Redesigning a two-helix minibinder against an Aculeata glutathione transferase

The target is a glutathione transferase from Aculeata, the stinging wasps, bees and ants, and the sequence shown may be one domain of it. The enzyme family is best known for attaching glutathione to other molecules.

Target sequence: MPLNIHDIRHKIAAFHYEEDEKVKTAKRKAAEETLPFILERLDQQVKENDGYFYDGTLSWADLTFVALLDYLNFMYKSDLIENYENLKLLEKKVLLLPKIKNWIERRPVSEF

The binder is a minibinder of 63 residues.

Starting binder sequence: SLKPLLRFLRLYIAIGEEMIDEEYKNGKITKEEAEKEKRQNKEYLLKYFSGDLKNEEKKEKKQ

The site on the target is mostly helical. Its middle is greasy and aromatic, with Trp60, Leu63, Ala67, Leu68, Tyr71 and Phe74 on one stretch and Val94, Leu95, Ile100 and Trp103 on another. Charged and polar residues surround this: Asp70 and Lys99 near the middle, and His6, Arg9, His16, Tyr17, Glu19 and Lys24 to one side. In the starting design, the binder's helix 1 lies over the greasy middle, with Phe8, Leu11, Tyr12, Ile15 and Met19 facing it and Arg7 pairing with the target's Asp70. The binder's helix 2 covers the polar side, where Asp52 forms a salt bridge with Arg9 and Lys58 and Lys62 do the same with Glu19.

Structures and changes in binding are all computed here; nothing was measured. Each trial starts from the current lead, which is replaced only when a variant is predicted to do better.

Trial 1
Problem: What happens if helix 1 takes three changes at once, P4A, L9F and M19D? In the starting design, Pro4 packs against the target's Phe74, Met19 sits on Trp60 and Leu63, and Leu9 has no steady contact with the target.
Solution: The modelled interface deteriorates, and the starting design remains the current lead. The model gives no trustworthy placement for the variant, so its new contacts can't be read. One likely factor is Asp19, which would put a negative charge against greasy Trp60 and Leu63, but the three changes can't be separated.

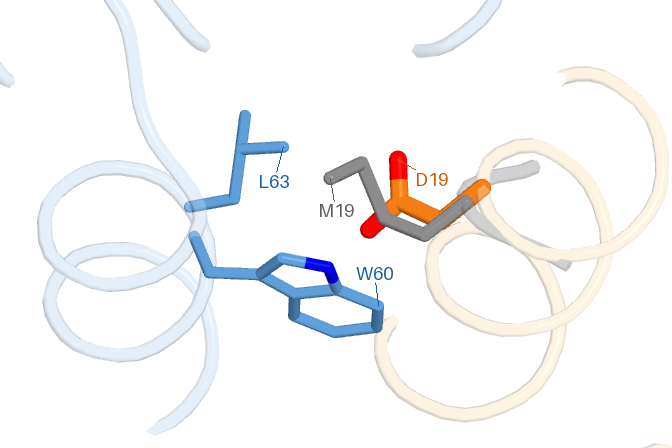
M19D on helix 1, laid onto the earlier design's pose, with the old side chain in gray, the new one in orange and the target's Trp60 and Leu63 in blue. Each close-up shows one of several predicted models, with close polar atoms joined by dashes; a bond that most other predictions lack is treated as absent in the text.

Trial 2
Problem: Can a smaller, more polar ring do the job of Tyr12? The change is Y12H, in the middle of helix 1, where Tyr12 packs on the target's Thr64 and Ala67.
Solution: Predicted affinity stays about level, so the current lead is unchanged. His12 packs on Trp60 and Thr64 and forms a hydrogen bond with Thr64. That bond may make up for the lost contact with Ala67.

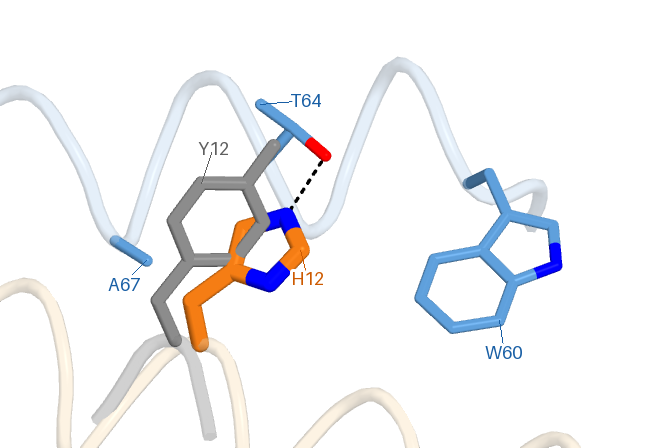
Y12H on helix 1, beside the target's Trp60, Thr64 and Ala67.

Trial 3
Problem: Does the spot facing Arg9 suit an acid or an aromatic ring? The change is Y48E on helix 2, where Tyr48 packs on the target's His6 and Arg9 and hydrogen-bonds to Arg9.
Solution: This change is predicted to strengthen binding, and the design carrying Glu48 becomes the current lead. Glu48 still packs on both residues and now forms a salt bridge with Arg9. Nearby, the binder's Tyr44 gains a hydrogen bond to His6. The likely reason is charge, since an acid is a natural partner for arginine.

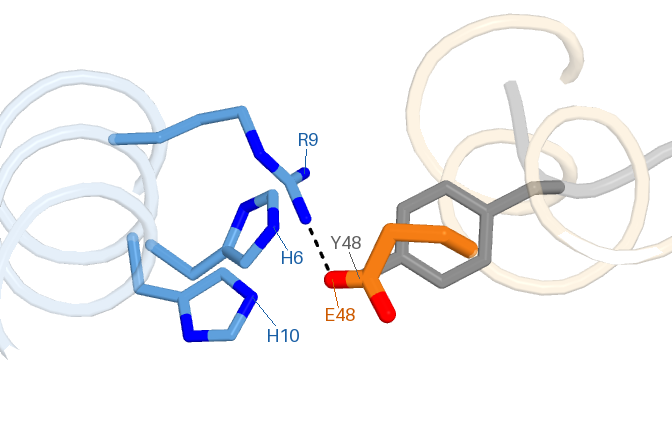
Y48E on helix 2, beside the target's His6, Arg9 and His10.

Trial 4
Problem: How do the two phenylalanines that meet Leu68 respond to replacement? The changes are F8R on helix 1 and F49W on helix 2. Phe8 packs on the target's Ala67 and Leu68, while Phe49 packs on His6, Arg9 and Leu68.
Solution: The pair is predicted to destabilize the complex by a large margin, and the current lead stays. No dependable pose emerges, so there are no new contacts to compare. Arg8 would bring a charge to a greasy patch, which may be part of the cause, but Trp49 can't be cleared or blamed on this evidence.

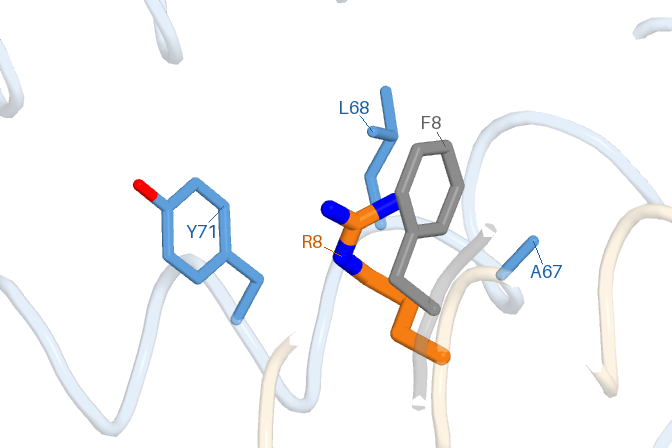
F8R on helix 1, beside the target's Ala67, Leu68 and Tyr71.

Trial 5
Problem: What do Leu5 and Arg7 contribute near the start of helix 1? The changes are L5Q and R7A. Leu5 packs on the target's Tyr71, and Arg7 forms a salt bridge with Asp70.
Solution: Predicted affinity decreases, and the current lead holds. Gln5 still packs on Tyr71, but Ala7 has only a faint contact with Trp103. Phe8 also loses Ala67, and Tyr44 loses its hydrogen bond to His6. The missing salt bridge to Asp70 is a plausible cause, though the two changes were made together.

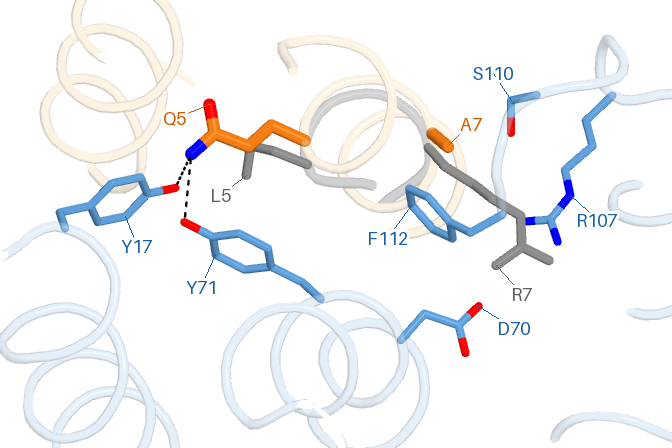
L5Q and R7A on helix 1, with the target's Asp70, Tyr71 and Phe112 among the residues shown.

Trial 6
Problem: What do three polar adjustments across both helices add up to? The changes are Y12H, F49Y and N55R. In the current lead, Tyr12 packs on the target's Trp60 and Thr64 and hydrogen-bonds to Thr64, Phe49 packs on His6, Arg9 and Leu68, and Asn55 packs on Tyr17.
Solution: Together they are predicted to stabilize the complex, and the triple variant becomes the current lead. His12 keeps the contacts Tyr12 had, Tyr49 holds Arg9 and Leu68 but leaves His6, and Arg55 still packs on Tyr17. The binder's Asn41 gains Trp60, while Arg10 loses Pro108. These modest shifts don't show where the gain comes from. Y12H made little difference alone in an earlier background, so the other two changes, or the combination, may matter more.

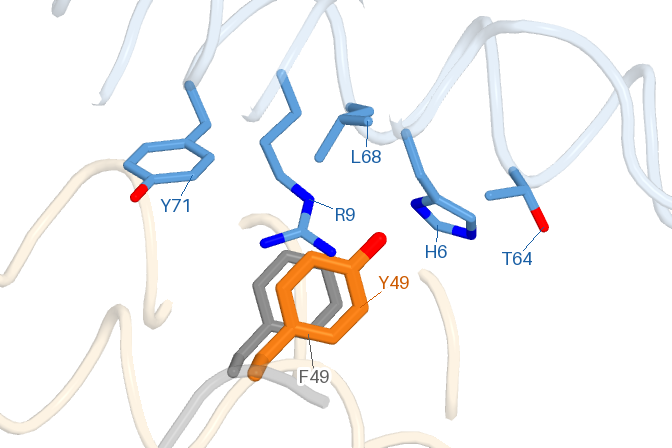
F49Y on helix 2, with the target's Arg9, Leu68 and Tyr71 among the residues shown.

Trial 7
Problem: How much does the interface rely on Arg10? The change is R10A on helix 1, where Arg10 packs on the target's Trp103 and forms a salt bridge with Glu111.
Solution: The modelled interface neither improves nor deteriorates to any real degree, so the current lead keeps its arginine. Ala10 gives up the salt bridge but still packs on Trp103. The pairing with Glu111 probably adds little here.

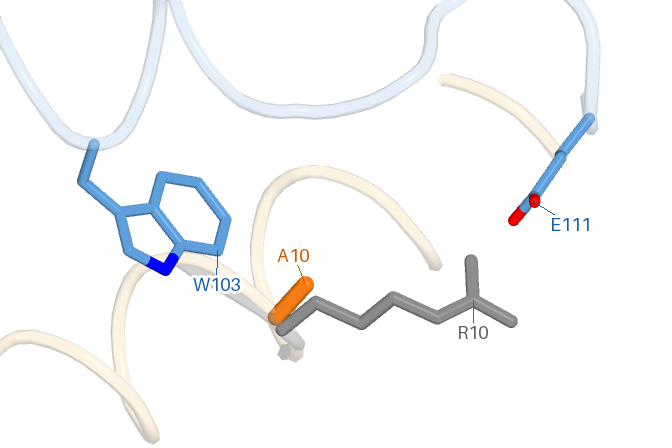
R10A on helix 1, beside the target's Trp103 and Glu111.

Trial 8
Problem: Can the neighbors at 48 and 49 change character together? The changes are E48W and Y49D on helix 2. Glu48 packs on the target's His6 and forms a salt bridge with Arg9, while Tyr49 packs on Arg9 and Leu68.
Solution: The double change is predicted to weaken binding severely, and the current lead stands. The model can't place this variant reliably. Trp48 has no charge to offer Arg9, and Asp49 lacks the ring that met Leu68, so either loss could be involved.

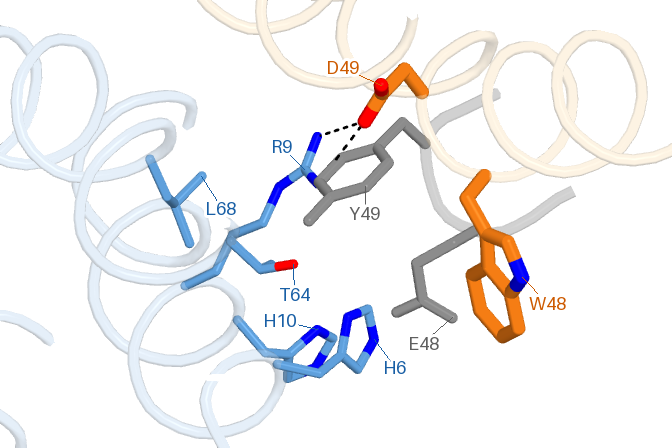
E48W and Y49D on helix 2, with the target's His6, Arg9 and Leu68 among the residues shown.

Trial 9
Problem: Does the sign of the charge at position 48 matter? The change is E48R alone, replacing the glutamate that packs on the target's His6 and pairs with Arg9.
Solution: Predicted affinity drops, and the current lead is kept. Arg48 packs on His6 and hydrogen-bonds to it, yet it also sits close to Arg9, which carries the same charge. Asn41 loses Trp60, and Tyr44 loses its hydrogen bond to His6. Repulsion between the two arginines is the likely reason.

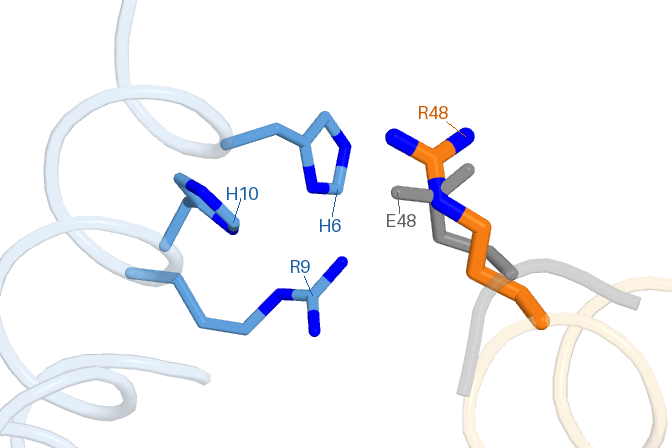
E48R on helix 2, beside the target's His6, Arg9 and His10.

Trial 10
Problem: Does the first residue of the binder matter? The change is S1A, in the loop before helix 1, where Ser1 packs on the target's Phe74.
Solution: The modelled interface deteriorates, so Ser1 stays in the current lead. Ala1 only grazes Phe74. The smaller side chain probably leaves the ring less well covered.

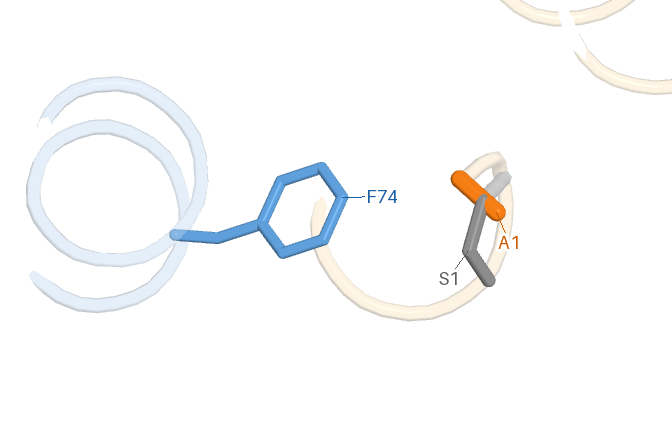
S1A in the loop before helix 1, beside the target's Phe74.

Trial 11
Problem: Could a longer, greasy side chain stand in for Arg7? The changes are L5Q and R7M on helix 1. As before, Leu5 packs on the target's Tyr71 and Arg7 forms a salt bridge with Asp70.
Solution: The pair is predicted to destabilize the complex greatly, and the current lead is unchanged. There is no reliable pose to inspect. Methionine is longer than alanine but equally uncharged, so losing the partner for Asp70 is again a reasonable suspect, with L5Q still entangled.

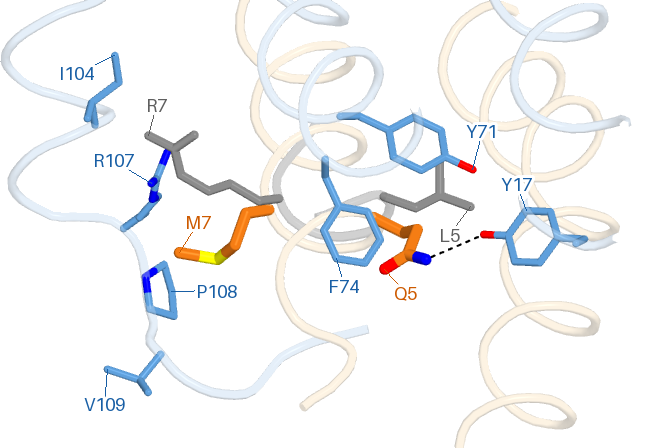
L5Q and R7M on helix 1, with the target's Tyr71, Phe74 and Arg107 among the residues shown.

Trial 12
Problem: What if arginine at 48 is paired with a subtle reshaping at position 5? The changes are L5I on helix 1 and E48R on helix 2. Leu5 packs on the target's Tyr71, and Glu48 packs on His6 and pairs with Arg9.
Solution: Binding is predicted to weaken, and the current lead remains. Ile5 keeps Tyr71, while Arg48 again meets His6 and crowds Arg9. Ile20 and Asn41 lose Trp60, and Tyr44 loses its bond to His6. E48R alone already lowered the prediction, so like charges probably account for much of this, and the effect of L5I stays unknown.

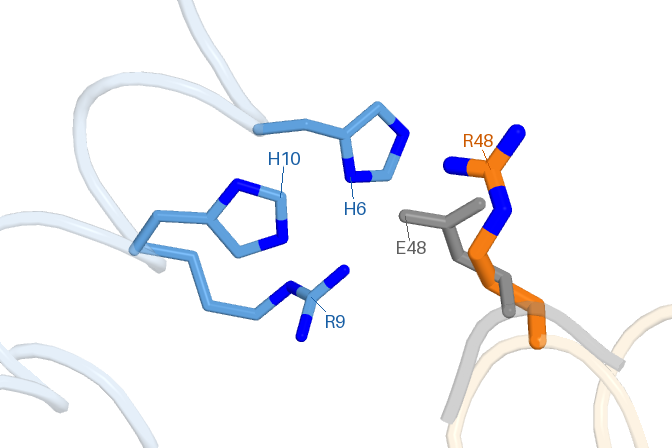
E48R on helix 2, from the variant that also carries L5I, beside the target's His6, Arg9 and His10.

Trial 13
Problem: Can a flexible greasy chain replace the proline near the start of helix 1? The change is P4M, where Pro4 packs on the target's Phe74.
Solution: Predicted affinity decreases sharply, and Pro4 stays in the current lead. The model finds no dependable placement, so the contacts offer no explanation. Methionine is greasy too, which means a loss of greasy character is not an obvious cause.

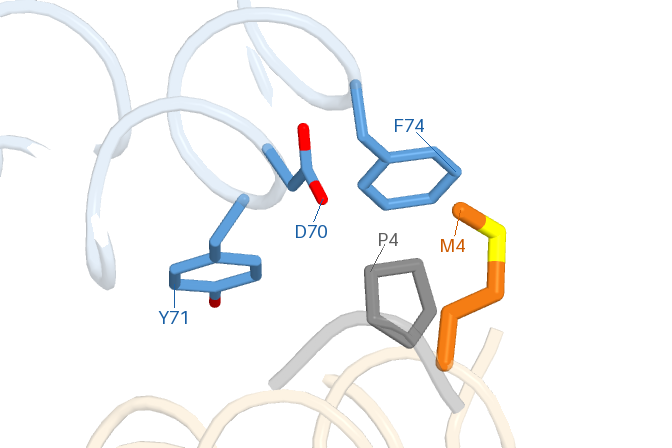
P4M on helix 1, beside the target's Asp70, Tyr71 and Phe74.

Trial 14
Problem: Does the shape of a greasy side chain matter in the middle of helix 1? The change is I15L, where Ile15 packs on the target's Leu63 and Ile100.
Solution: The modelled interface improves, and the variant with Leu15 becomes the current lead. Leu15 keeps both contacts and adds Val94, while the binder's Leu11 picks up Leu95. Leucine has the same number of atoms as isoleucine, so its different shape probably fits this greasy pocket better.

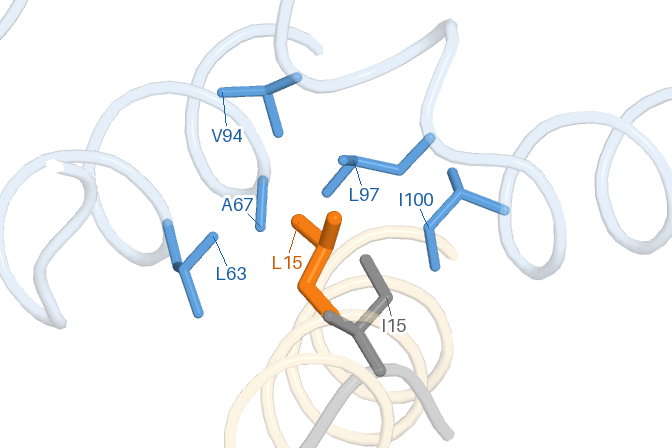
I15L on helix 1, with the target's Leu63, Val94 and Ile100 among the residues shown.

Trial 15
Problem: Can helix 1 carry a charge at position 11 while position 19 is reshaped? The changes are L11K and M19L. Leu11 packs on the target's Ala67 and Leu95, and Met19 on Ser59, Trp60 and Leu63.
Solution: Predicted affinity increases, and the double variant becomes the current lead. Lys11 keeps Ala67 and Leu95, adds Ile100 and forms a salt bridge with Asp70. Leu19 holds Trp60 and Leu63 but leaves Ser59. The new charge pairing is the likeliest source of the gain, although M19L was never tested apart from it.

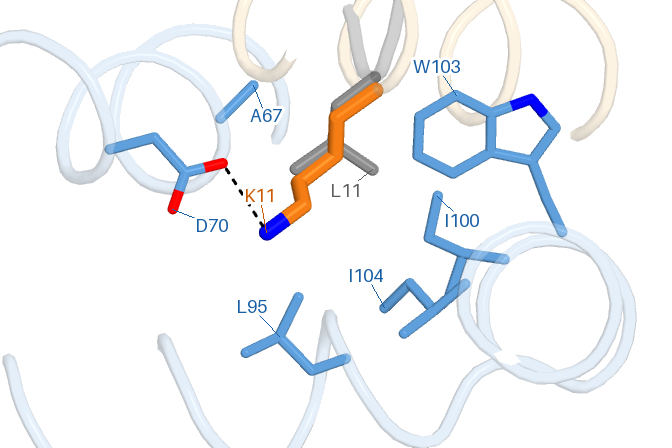
L11K on helix 1, with the target's Ala67, Asp70 and Ile100 among the residues shown.

Trial 16
Problem: Is there room for more bulk at the two smallest residues of this stretch? The changes are A14I and G16I on helix 1. Ala14 packs on the target's Trp103, and Gly16 makes only slight contact with Trp60 and Leu63.
Solution: The pair is predicted to strengthen binding, and it enters the current lead. Ile14 reaches Lys99, Ile100 and Trp103, and Ile16 packs properly on Trp60 and Leu63. Tyr44 gains Trp60, while Lys11 loses Leu95 and Ile20 loses Trp60. More greasy surface against greasy neighbors is the probable reason, with the two shares unseparated.

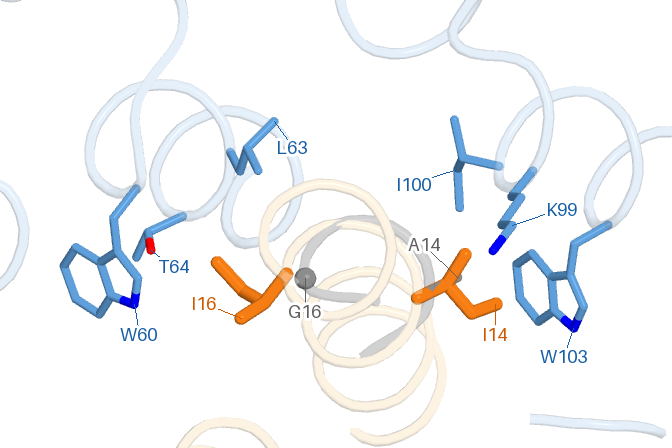
A14I and G16I on helix 1, with the target's Trp60, Leu63, Ile100 and Trp103 among the residues shown.

Trial 17
Problem: How do the leucine at 15 and the glutamate at 48 compare with other side chains? The changes are L15M and E48T. Leu15 packs on the target's Leu63, Val94 and Ile100, while Glu48 packs on His6 and Arg9 and forms a salt bridge with Arg9.
Solution: The modelled interface gets worse, and the current lead holds. Met15 loses Val94, and Thr48 has little more than a passing touch with His6 and Arg9. Thr48 is short and uncharged, so the lost salt bridge probably contributes, but Met15 may share the blame.

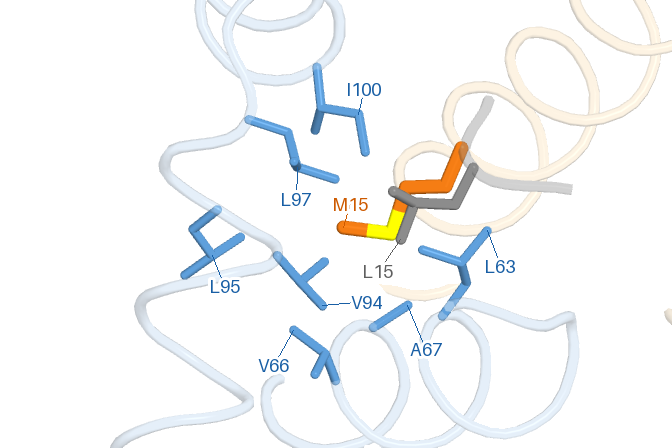
L15M on helix 1, with the target's Leu63, Val94 and Ile100 among the residues shown.

Trial 18
Problem: Must position 14 be greasy, or is length enough? The change is I14Q on helix 1, where Ile14 packs on the target's Lys99, Ile100 and Trp103.
Solution: The change is predicted to weaken binding, so Ile14 remains in the current lead. Gln14 loses all three partners and only brushes Pro98. Arg10 also loses Trp103, and Lys11 loses its packing on Asp70 and Ile100. A polar side chain is probably a poor match for Ile100 and Trp103.

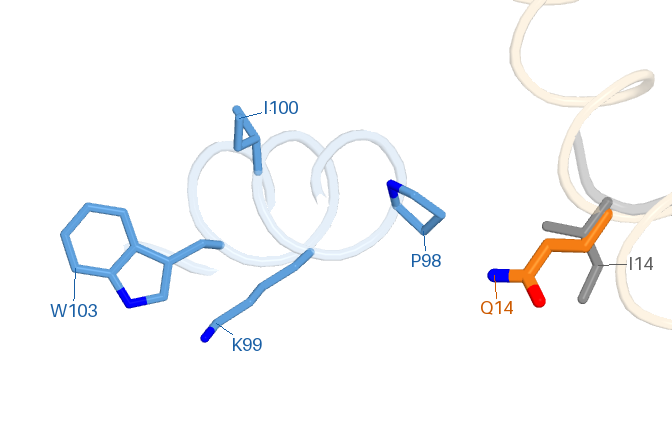
I14Q on helix 1, beside the target's Pro98, Lys99, Ile100 and Trp103.

Trial 19
Problem: Can methionine serve at both outer positions, 1 and 55? The changes are S1M in the first loop and R55M on helix 2. Ser1 packs on the target's Phe74, and Arg55 on Tyr17.
Solution: The complex is predicted to be strongly destabilized, and the current lead is kept. Met1 still packs on Phe74 and Met55 on Tyr17, so the direct contacts don't explain the size of the drop. Farther off, Glu18 loses its hydrogen bond to the backbone of Lys99, and Glu56 loses Phe74. Which change is responsible remains open.

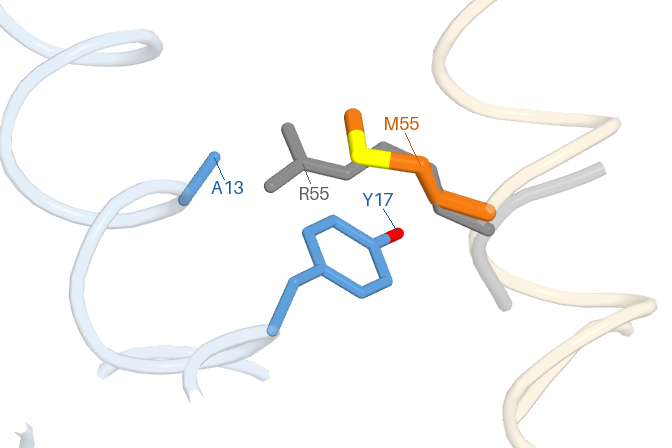
R55M on helix 2, beside the target's Ala13 and Tyr17.

The best design overall is the lead that came out of trial 16. It differs from the start by L11K, Y12H, A14I, I15L, G16I, M19L, Y48E, F49Y and N55R, and its predicted binding is far better than the starting design's.

Final binder sequence: SLKPLLRFLRKHIILIEELIDEEYKNGKITKEEAEKEKRQNKEYLLKEYSGDLKREEKKEKKQ

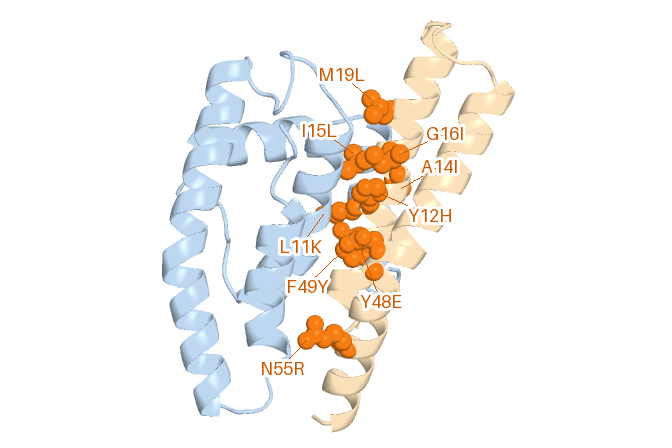
The whole final complex, with the target in pale blue, the binder in pale orange and the side chains that differ from the start as orange spheres.

What does this target want from a binder? Along helix 1, the predictions favor greasy side chains that fill the space over Trp60, Leu63, Val94, Ile100 and Trp103. Leucine at 15 is favored over isoleucine. Isoleucine at 14 is favored over glutamine, and it also came in with the gain made alongside Ile16. Leucine at 19 belongs to a favorable pair, while aspartate there appeared only in an unfavorable triple.

Charge is favored where it meets its opposite. Glutamate at 48, facing Arg9, has the clearest support: it improved on tyrosine, and arginine there was unfavorable on its own. Threonine and tryptophan also fared poorly, though only alongside other changes. Near Asp70, the predictions favor keeping Arg7 and adding Lys11, with some doubt because neither was tested alone.

At the edges, Ser1 and Pro4 are best left in place, since S1A and P4M each lowered the prediction alone. An aromatic residue at 49 and arginine at 55 are part of the best design, but their separate contributions are unknown. Positions 10 and 12 look more forgiving: alanine at 10 and histidine at 12 each left the prediction about level when tried alone.

The things to avoid, as far as these predictions go, are a positive charge beside Arg9, a polar side chain at 14, and the loss of the small contacts at the start of the binder. Placing a charge against Ala67 and Leu68 at position 8 also looks risky, though that change was tried only together with another.